Mutating a minibinder against the antiterminator GlpP

The target was GlpP, the glycerol-3-phosphate responsive antiterminator from Thermotogota.

Target sequence: MMKQYFSYPIVPAVRENTNIQKVLESKANSVFLLTGDITELKKIIEIFHRASKYVFVHLDLIKGLGKDEAAVKYLRMEAKADGLITTKGNLIDVAKKLDLIPIQRIFLLDSQSIETGVAQVKTHQPEYIEVLPGLLPEVIKLIKEQVKIPIITGGLVKTLNQVKQALNAGALAVSTSEESLWNISF

Starting binder: SLSAEVESLLRRIRPLVRRARRRRAARGDDDDDDDAALDDADNPDNVRFLTELFYDDDVARELARQ

The predicted pose of the binder on its target:
Amino acid sequence: MMKQYFSYPIVPAVRENTNIQKVLESKANSVFLLTGDITELKKIIEIFHRASKYVFVHLDLIKGLGKDEAAVKYLRMEAKADGLITTKGNLIDVAKKLDLIPIQRIFLLDSQSIETGVAQVKTHQPEYIEVLPGLLPEVIKLIKEQVKIPIITGGLVKTLNQVKQALNAGALAVSTSEESLWNISF
Amino acid sequence: SLSAEVESLLRRIRPLVRRARRRRAARGDDDDDDDAALDDADNPDNVRFLTELFYDDDVARELARQ
Repeated sequence: MMKQYFSYPIVPAVRENTNIQKVLESKANSVFLLTGDITELKKIIEIFHRASKYVFVHLDLIKGLGKDEAAVKYLRMEAKADGLITTKGNLIDVAKKLDLIPIQRIFLLDSQSIETGVAQVKTHQPEYIEVLPGLLPEVIKLIKEQVKIPIITGGLVKTLNQVKQALNAGALAVSTSEESLWNISF
Repeated sequence: SLSAEVESLLRRIRPLVRRARRRRAARGDDDDDDDAALDDADNPDNVRFLTELFYDDDVARELARQ
């Protein structure tokens, strides 16, 4: 690949209380930005870029940012995000047109949400899938059998064993807010 | 089945969800209904709640102790 956004298989999940300095010092080459507002977005992305981190922004979680095509354009053109995370398939389509790396998030809540999520992924063809929570390795295996798109998982992951179970099930990477996991040697 | 595994996980974390919502209410951050349907992935309030739930340190630690 010309770019390898998940060459280190653990991704810091940045939340409101996250120690940003620990993210900057991590081995990860990508971060998931799961909090913020429109007034600070460009500044935080610049900070991560200076530390050679790619930034994937969860569109739906940014205060003051709409959930539409204009918001995707803002992420790409003004905030300079590398990618976006969203549950909305139409915004995956917009991101692809704007050269913004699309990650489609699926919540693993029941069999219907899994079926709906897989159908959306097949329709919209994101570059990556994110599935939550990260503690369902058998579901990761089943989704991987149905689609060729790489899977990132996260949510409720706090231990190395949980990371290993997700990776062994076929996840490309694991997102976690647990900073003690951000520098594990593999 | 897949839904049985997911439902078992949710039953283990629901008591911890109630504690998290009580802390949020005690701070006066909002008065949102905590009964919002977990299956409405298009609802922005639900996306935020599920993200907060799945990245809540207290929930994750409690589950790891089991």

All structures and binding outcomes here came from computation, and none was measured.

The first mutant changed valine 6 to arginine in helix 1 and tyrosine 55 to aspartate in helix 3. Val6 had packed on the target's Leu136, while Tyr55 lay against target Ala13, Arg15 and Leu34 and hydrogen-bonded to Ser175. Predicted affinity decreased, and the start remained the working design. No reliable pose emerged, perhaps because charges replaced side chains covering nonpolar surface.

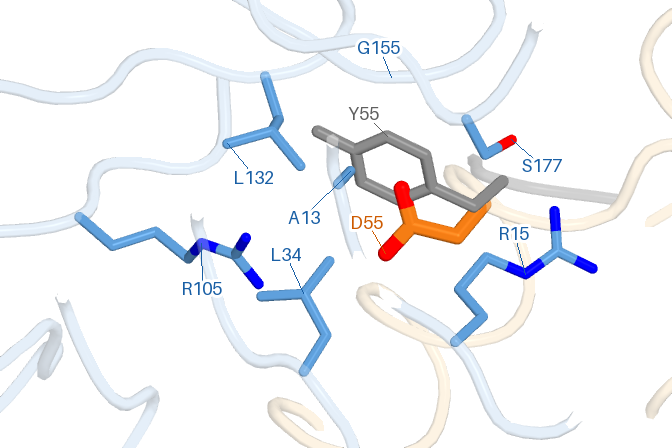
Tyrosine 55 to aspartate near target Ala13, Arg15 and Leu34, with the old side chain gray, the new one orange and target residues blue. Here and below, any dashes link polar atoms that lie close in one sampled model; the text goes by what most predictions agree on, which may be fewer bonds.

Next came leucine 10 to phenylalanine in helix 1 and aspartate 56 to serine in a loop, positions that had only grazed target Leu109 and Arg15, respectively. Computed binding went up, making this the working design. Phe10 spread across target Leu108, Leu109, Asp110, Ile114 and Leu136, while Ser56 stayed peripheral. The ring probably covered this largely hydrophobic patch better, though neither mutation was tested alone.

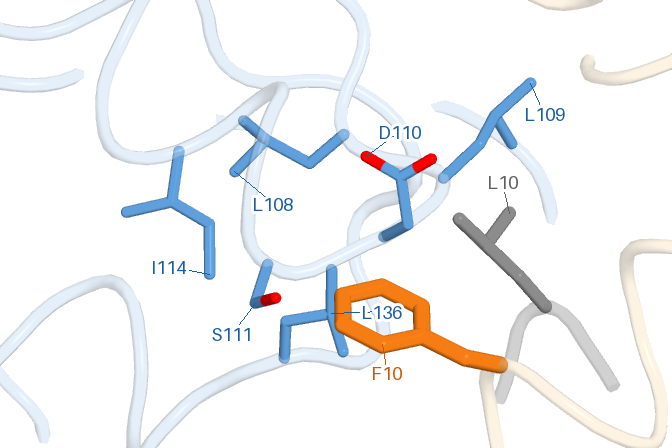
Leucine 10 to phenylalanine among target Leu108, Leu109, Ile114 and Leu136, with the two binders superimposed.

Aspartate 42 to tryptophan, in a loop brushing target Lys88, was paired with phenylalanine 54 to aspartate. Phe54, in helix 3, had nestled among target Phe107, Leu109, Leu132, Pro133, Gly155 and Leu156, sharing a backbone hydrogen bond with the last. Predicted affinity fell sharply, with no dependable pose. Burying a carboxylate in that greasy pocket would likely be costly.

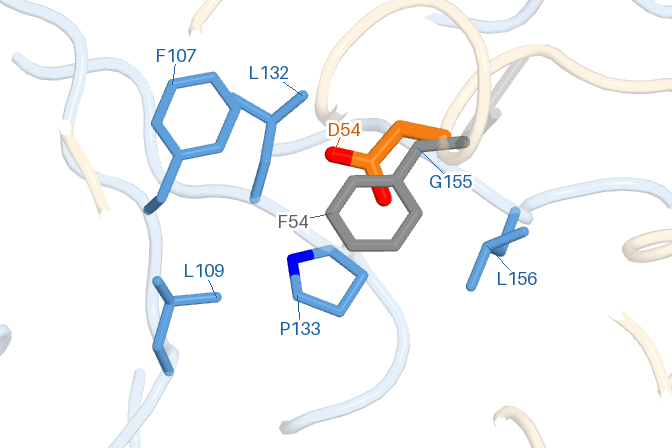
Phenylalanine 54 to aspartate beside target Phe107, Leu132 and Leu156.

Another mutant made arginine 14 to serine in helix 1 and glutamate 52 to lysine in helix 3. Arg14 had bonded to the target's Leu109 backbone and formed a salt bridge with Asp110; Glu52 had skimmed target Arg15. The pair was computed to be unfavorable. Neither replacement held a contact, and binder Ile13 left target Leu156. Lysine may have been unwelcome near the positive Arg15.

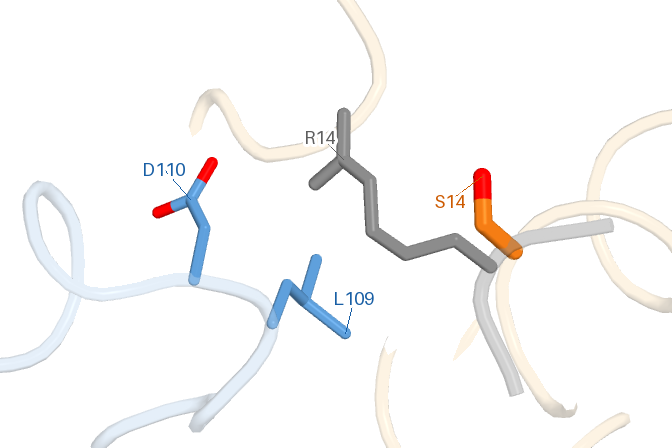
Arginine 14 to serine near target Leu109 and Asp110.

Serine 3 to glutamine, phenylalanine 54 to alanine and leucine 63 to aspartate followed. Ser3, in the opening loop, had hydrogen-bonded to target Glu138, Phe54 had filled its pocket, and Leu63 in helix 4 had lightly touched target Leu135 and Leu156. Computed binding dropped steeply, and the binder could not be placed reliably. Alanine would leave the pocket mostly empty, a plausible cause.

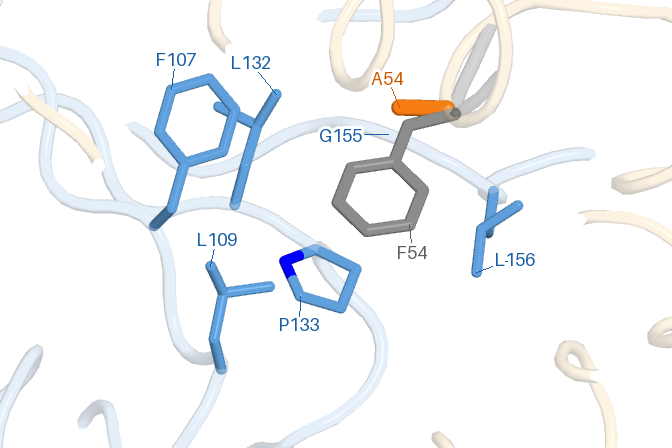
Phenylalanine 54 to alanine beside target Phe107, Pro133 and Leu156.

Helix 3 then received valine 47 to isoleucine, threonine 51 to isoleucine and phenylalanine 54 to isoleucine. Beside the pocket-filling Phe54, Val47 had rested on target Thr87 and Phe107, and Thr51 on Leu34 and Leu61, with a hydrogen bond to Arg105. The combination was computed to be strongly unfavorable and gave no trustworthy pose. Hydrophobicity alone seemed insufficient: isoleucine has neither a flat ring nor a hydroxyl.

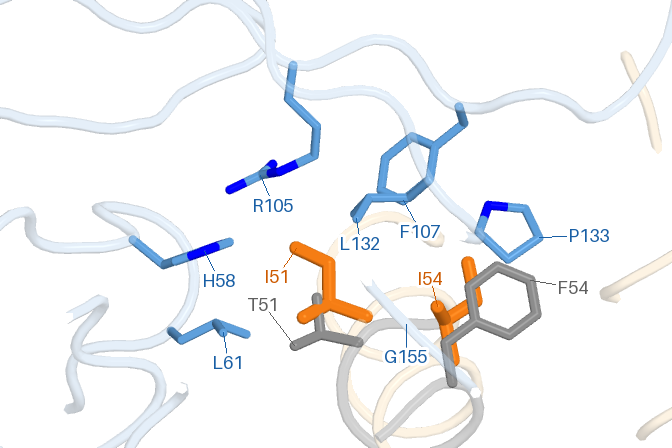
Phenylalanine 54 to isoleucine and threonine 51 to isoleucine near target Leu61, Arg105 and Phe107.

The next mutant combined leucine 2 to lysine, phenylalanine 10 to tryptophan, arginine 14 to phenylalanine and arginine 48 to methionine. Leu2, in the opening loop, had touched target Ser111 and Ile114, Phe10 its hydrophobic patch, and Arg14 target Asp110. Arg48 in helix 3 had met the target's Leu61 and Asp60 backbone, close to Lys67. Predicted affinity decreased. Lys2 shifted to target Leu142, Phe14 lost contact and Met48 kept Leu61. Trp10 bonded to the Leu108 backbone but packed only on Leu109, suggesting a poorer fit for the larger ring.

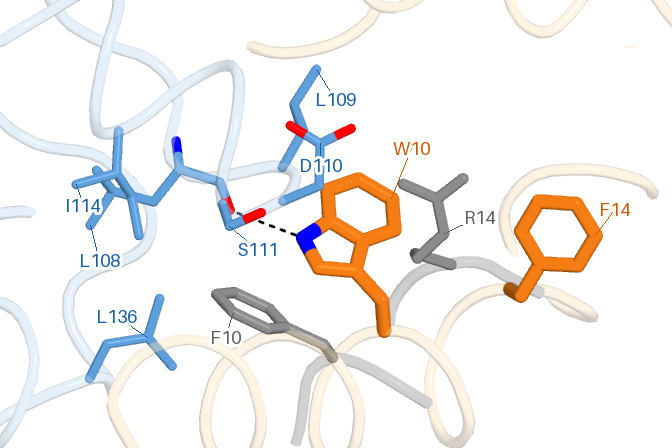
Phenylalanine 10 to tryptophan and arginine 14 to phenylalanine near target Leu108, Leu109 and Asp110.

Threonine 51 to aspartate and glutamate 52 to aspartate, facing target Arg105 and Arg15, came with arginine 61 to alanine, a helix 4 position without lasting contact. Computed binding was essentially unchanged, so the working design stayed. Both aspartates formed salt bridges with Arg15, and Asp51 also reached Arg105. Burying those charges, or the loss of binder Arg14's bonds, may have offset the gain.

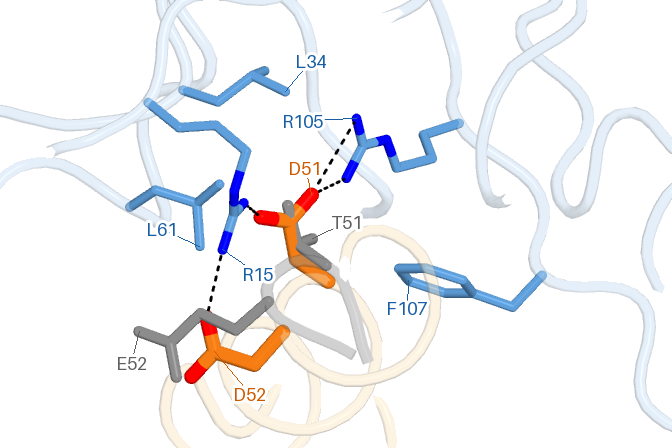
Threonine 51 to aspartate and glutamate 52 to aspartate near target Arg15 and Arg105.

Then came arginine 14 to tyrosine, aspartate 42 to valine and tyrosine 55 to lysine. Arg14 had paired with target Asp110, Asp42 had grazed Lys88, and Tyr55 had sat among Ala13, Arg15, Leu34 and Gly155 while bonding to Ser175. Predicted affinity decreased greatly, leaving no credible pose. Lysine probably suited that site poorly, lacking the ring and bringing positive charge beside Arg15.

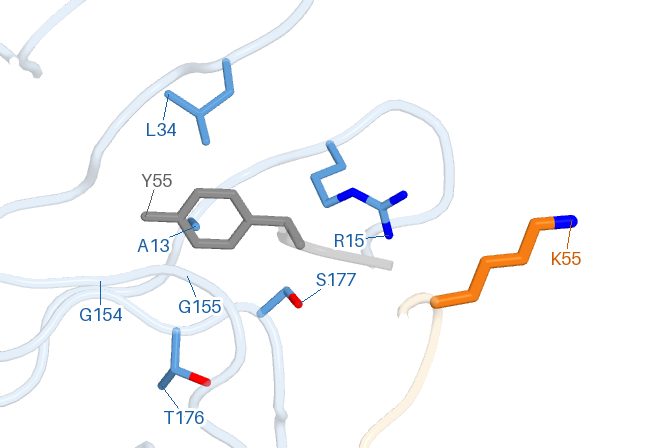
Tyrosine 55 to lysine near target Ala13, Arg15 and Leu34, overlaid on the working design's pose.

Two loop mutations, serine 3 to lysine and aspartate 39 to leucine, joined valine 47 to leucine and leucine 50 to tryptophan in helix 3. Ser3 had bonded to target Glu138, Asp39 had leaned on Leu109, and Val47 and Leu50 had both met Phe107. Computed binding went down. Leu39 kept Leu109, Leu47 added Asp60 and Trp50 added Leu109. However, Lys3 lost the Glu138 bonds and binder Val6 left Glu138 and Val139, so loosening that end may have outweighed the extra packing.

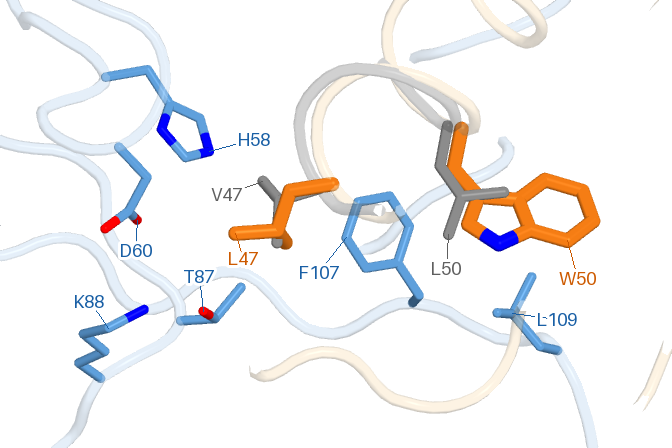
Valine 47 to leucine and leucine 50 to tryptophan near target Asp60, Phe107 and Leu109.

Phenylalanine 10 to tyrosine, threonine 51 to isoleucine, glutamate 52 to methionine and phenylalanine 54 to leucine were tried together. The rings had occupied their hydrophobic sites, while Thr51 and Glu52 had faced target Arg105 and Arg15. This was computed to be highly unfavorable, and no pose was convincing. Losing Phe54 and the polar group at 51 were again suspects, though they could not be separated from the other changes.

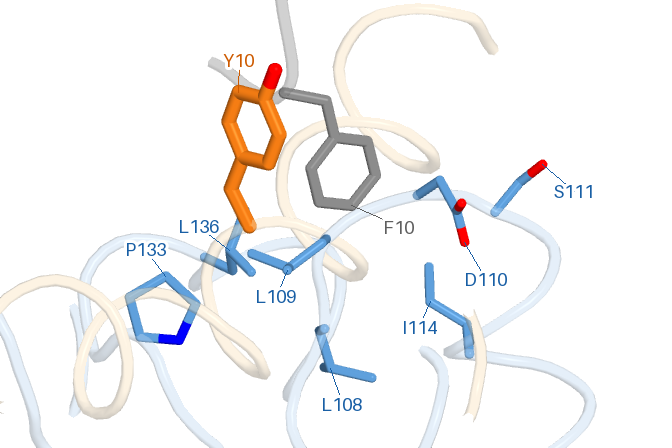
Phenylalanine 10 to tyrosine near target Leu109, Ile114 and Leu136, overlaid on the working design's pose.

Phenylalanine 10 to leucine and arginine 14 to methionine, both beside target Leu109, accompanied alanine 41 to leucine in a loop whose backbone bonded to target Thr87. Predicted affinity barely moved, and the mutant was not kept. Leu10 and Met14 packed on Leu109, while Leu41 retained the bond and reached Phe107. That new packing may have compensated for the missing ring and salt bridge.

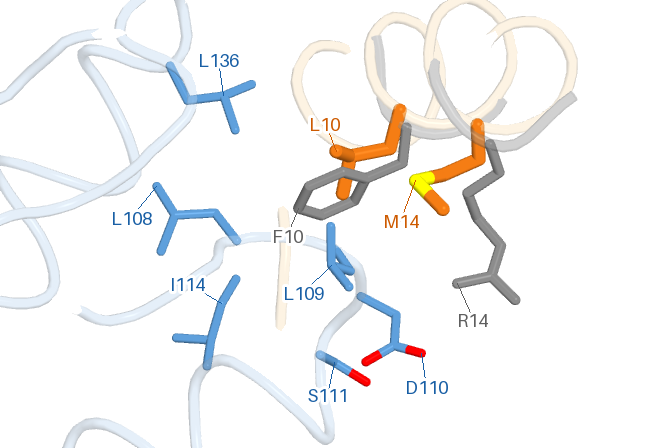
Phenylalanine 10 to leucine and arginine 14 to methionine near target Leu109 and Asp110.

Valine 6 to methionine and phenylalanine 10 to isoleucine came next. Val6 had lain on target Glu138 and Val139, and Phe10 had spanned Leu108 to Leu136. Computed binding declined. Met6 touched Leu136, Pro137 and Glu138, but Ile10 retained only Leu136, apparently leaving much of the patch uncovered without enough compensation.

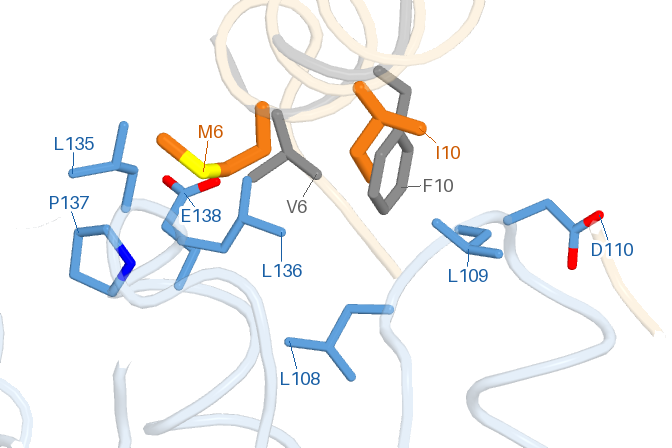
Phenylalanine 10 to isoleucine and valine 6 to methionine near target Leu109, Leu136 and Glu138.

Isoleucine 13 to leucine and arginine 24 to alanine, both in helix 1, were combined with arginine 48 to glutamate. Ile13 had packed on target Leu156, Arg24 had no steady partner, and Arg48 had lain on Leu61 near Lys67. Predicted affinity increased, and this became the working design. Leu13 brushed Pro133 and Leu156, and Ala24 remained unengaged. Glu48 kept Leu61 without the like-charge pairing with Lys67, which possibly helped. Binder Arg14 lost its bonds, so these appeared dispensable.

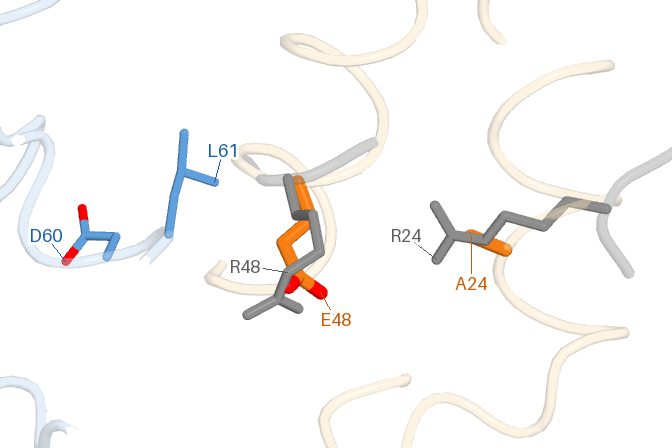
Arginine 48 to glutamate and arginine 24 to alanine, with target Asp60 and Leu61.

The following mutant carried phenylalanine 10 to leucine, proline 44 to alanine and phenylalanine 54 to tyrosine. The rings had held their usual sites, and Pro44 in helix 3 had skimmed target Lys67 and Lys88. Computed binding went down substantially. Leu10 kept only Leu109, and Ala44 packed on Lys67. Tyr54 stayed in the pocket but lost Leu109 and Gly155. Since Leu10 had been tolerated in another combination, a hydroxyl in this nonpolar pocket was the likelier problem.

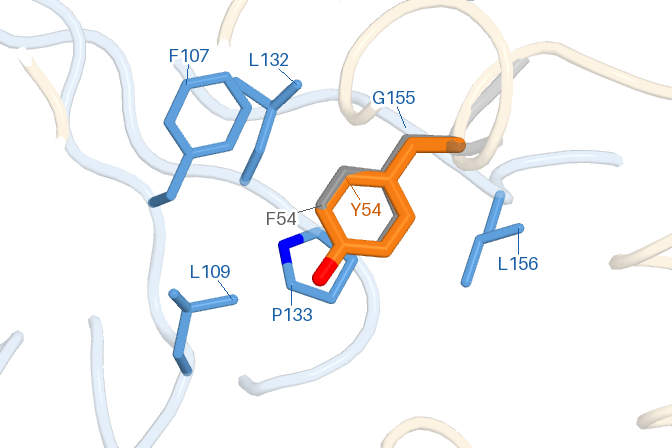
Phenylalanine 54 to tyrosine among target Phe107, Leu132, Pro133 and Leu156.

Alanine 4 to proline, valine 6 to threonine, aspartate 39 to threonine and glutamate 48 to arginine followed. Ala4 in helix 1 had no stable contact, Val6 had touched target Leu136, Glu138 and Val139, Asp39 had been near Asp110, and Glu48 had rested on Leu61. The set was computed to be roughly neutral and was not adopted. Pro4 stayed free, Thr6 bonded to Glu138, and Thr39 packed on Phe107, Leu109 and Ser113. Arg48's return beside Lys67 may have cancelled those gains.

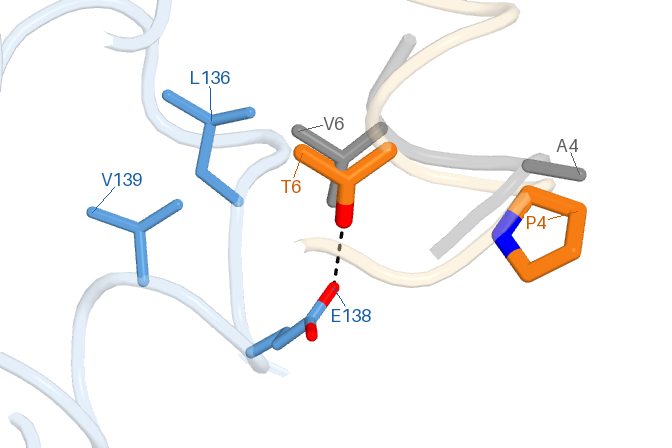
Valine 6 to threonine and alanine 4 to proline, with target Leu136, Glu138 and Val139.

Glutamate 5 to tyrosine and valine 6 to threonine in helix 1 were joined by aspartate 42 to glycine and proline 44 to glycine. Glu5 had lacked a steady partner, Val6 had packed around target Glu138, and Asp42 and Pro44 had both grazed Lys88. The mutant was computed to be favorable and became the working design. Tyr5 hydrogen-bonded to the target's Leu135 backbone, and Thr6 bonded to Glu138 while still packing on Leu136. The glycines made little or no contact. The new bonds plausibly secured helix 1, although no mutation was isolated.

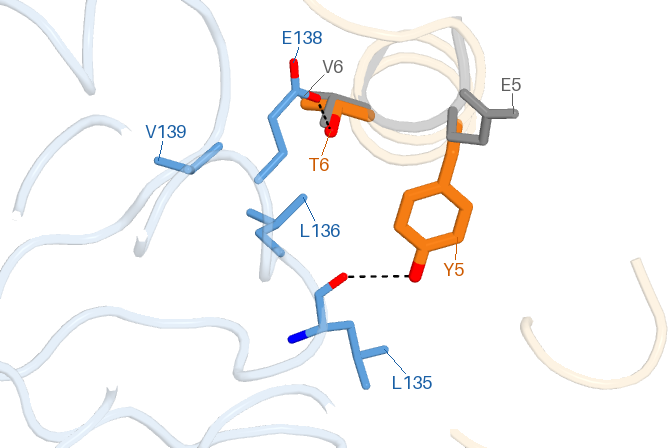
Valine 6 to threonine and glutamate 5 to tyrosine near target Leu135, Leu136 and Glu138.

That mutant was the best overall, with predicted affinity far above the start and a confidently modelled interface. It carried Tyr5, Thr6, Phe10, Leu13, Ala24, Gly42, Gly44, Glu48 and Ser56.

Final binder: SLSAYTESLFRRLRPLVRRARRRAAARGDDDDDDDAALDDAGNGDNVEFLTELFYSDDVARELARQ

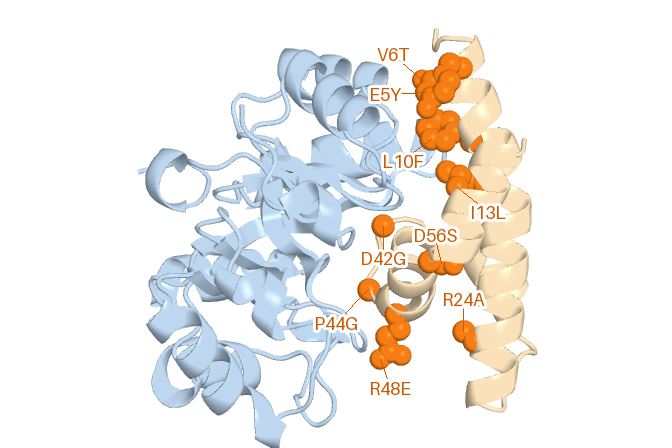
The final complex, with the target pale blue, the binder pale orange and side chains differing from the start as orange spheres.

The predictions favored a binder anchored by Phe54 in the pocket around target Phe107, Leu132, Pro133 and Leu156, with Tyr55 beside target Ala13, Arg15 and Leu34, bonding to Ser175. Every mutant replacing either had lower computed binding, though always alongside other mutations. On helix 1, they favored Phe10 on the target's Leu109, Ile114 and Leu136 patch, small hydroxyl side chains at 3 and 6 for target Glu138, and Tyr5 reaching the Leu135 backbone. Elsewhere, they favored a polar residue at 51 facing target Arg105, and retained modest hydrophobics at 47 and 50 and the salt bridge from binder Asp57 to target Lys158. They argued against shrinking Phe54 or adding polarity to it, placing charges at 55, and, more tentatively, pointing positive side chains toward target Arg15 or Lys67.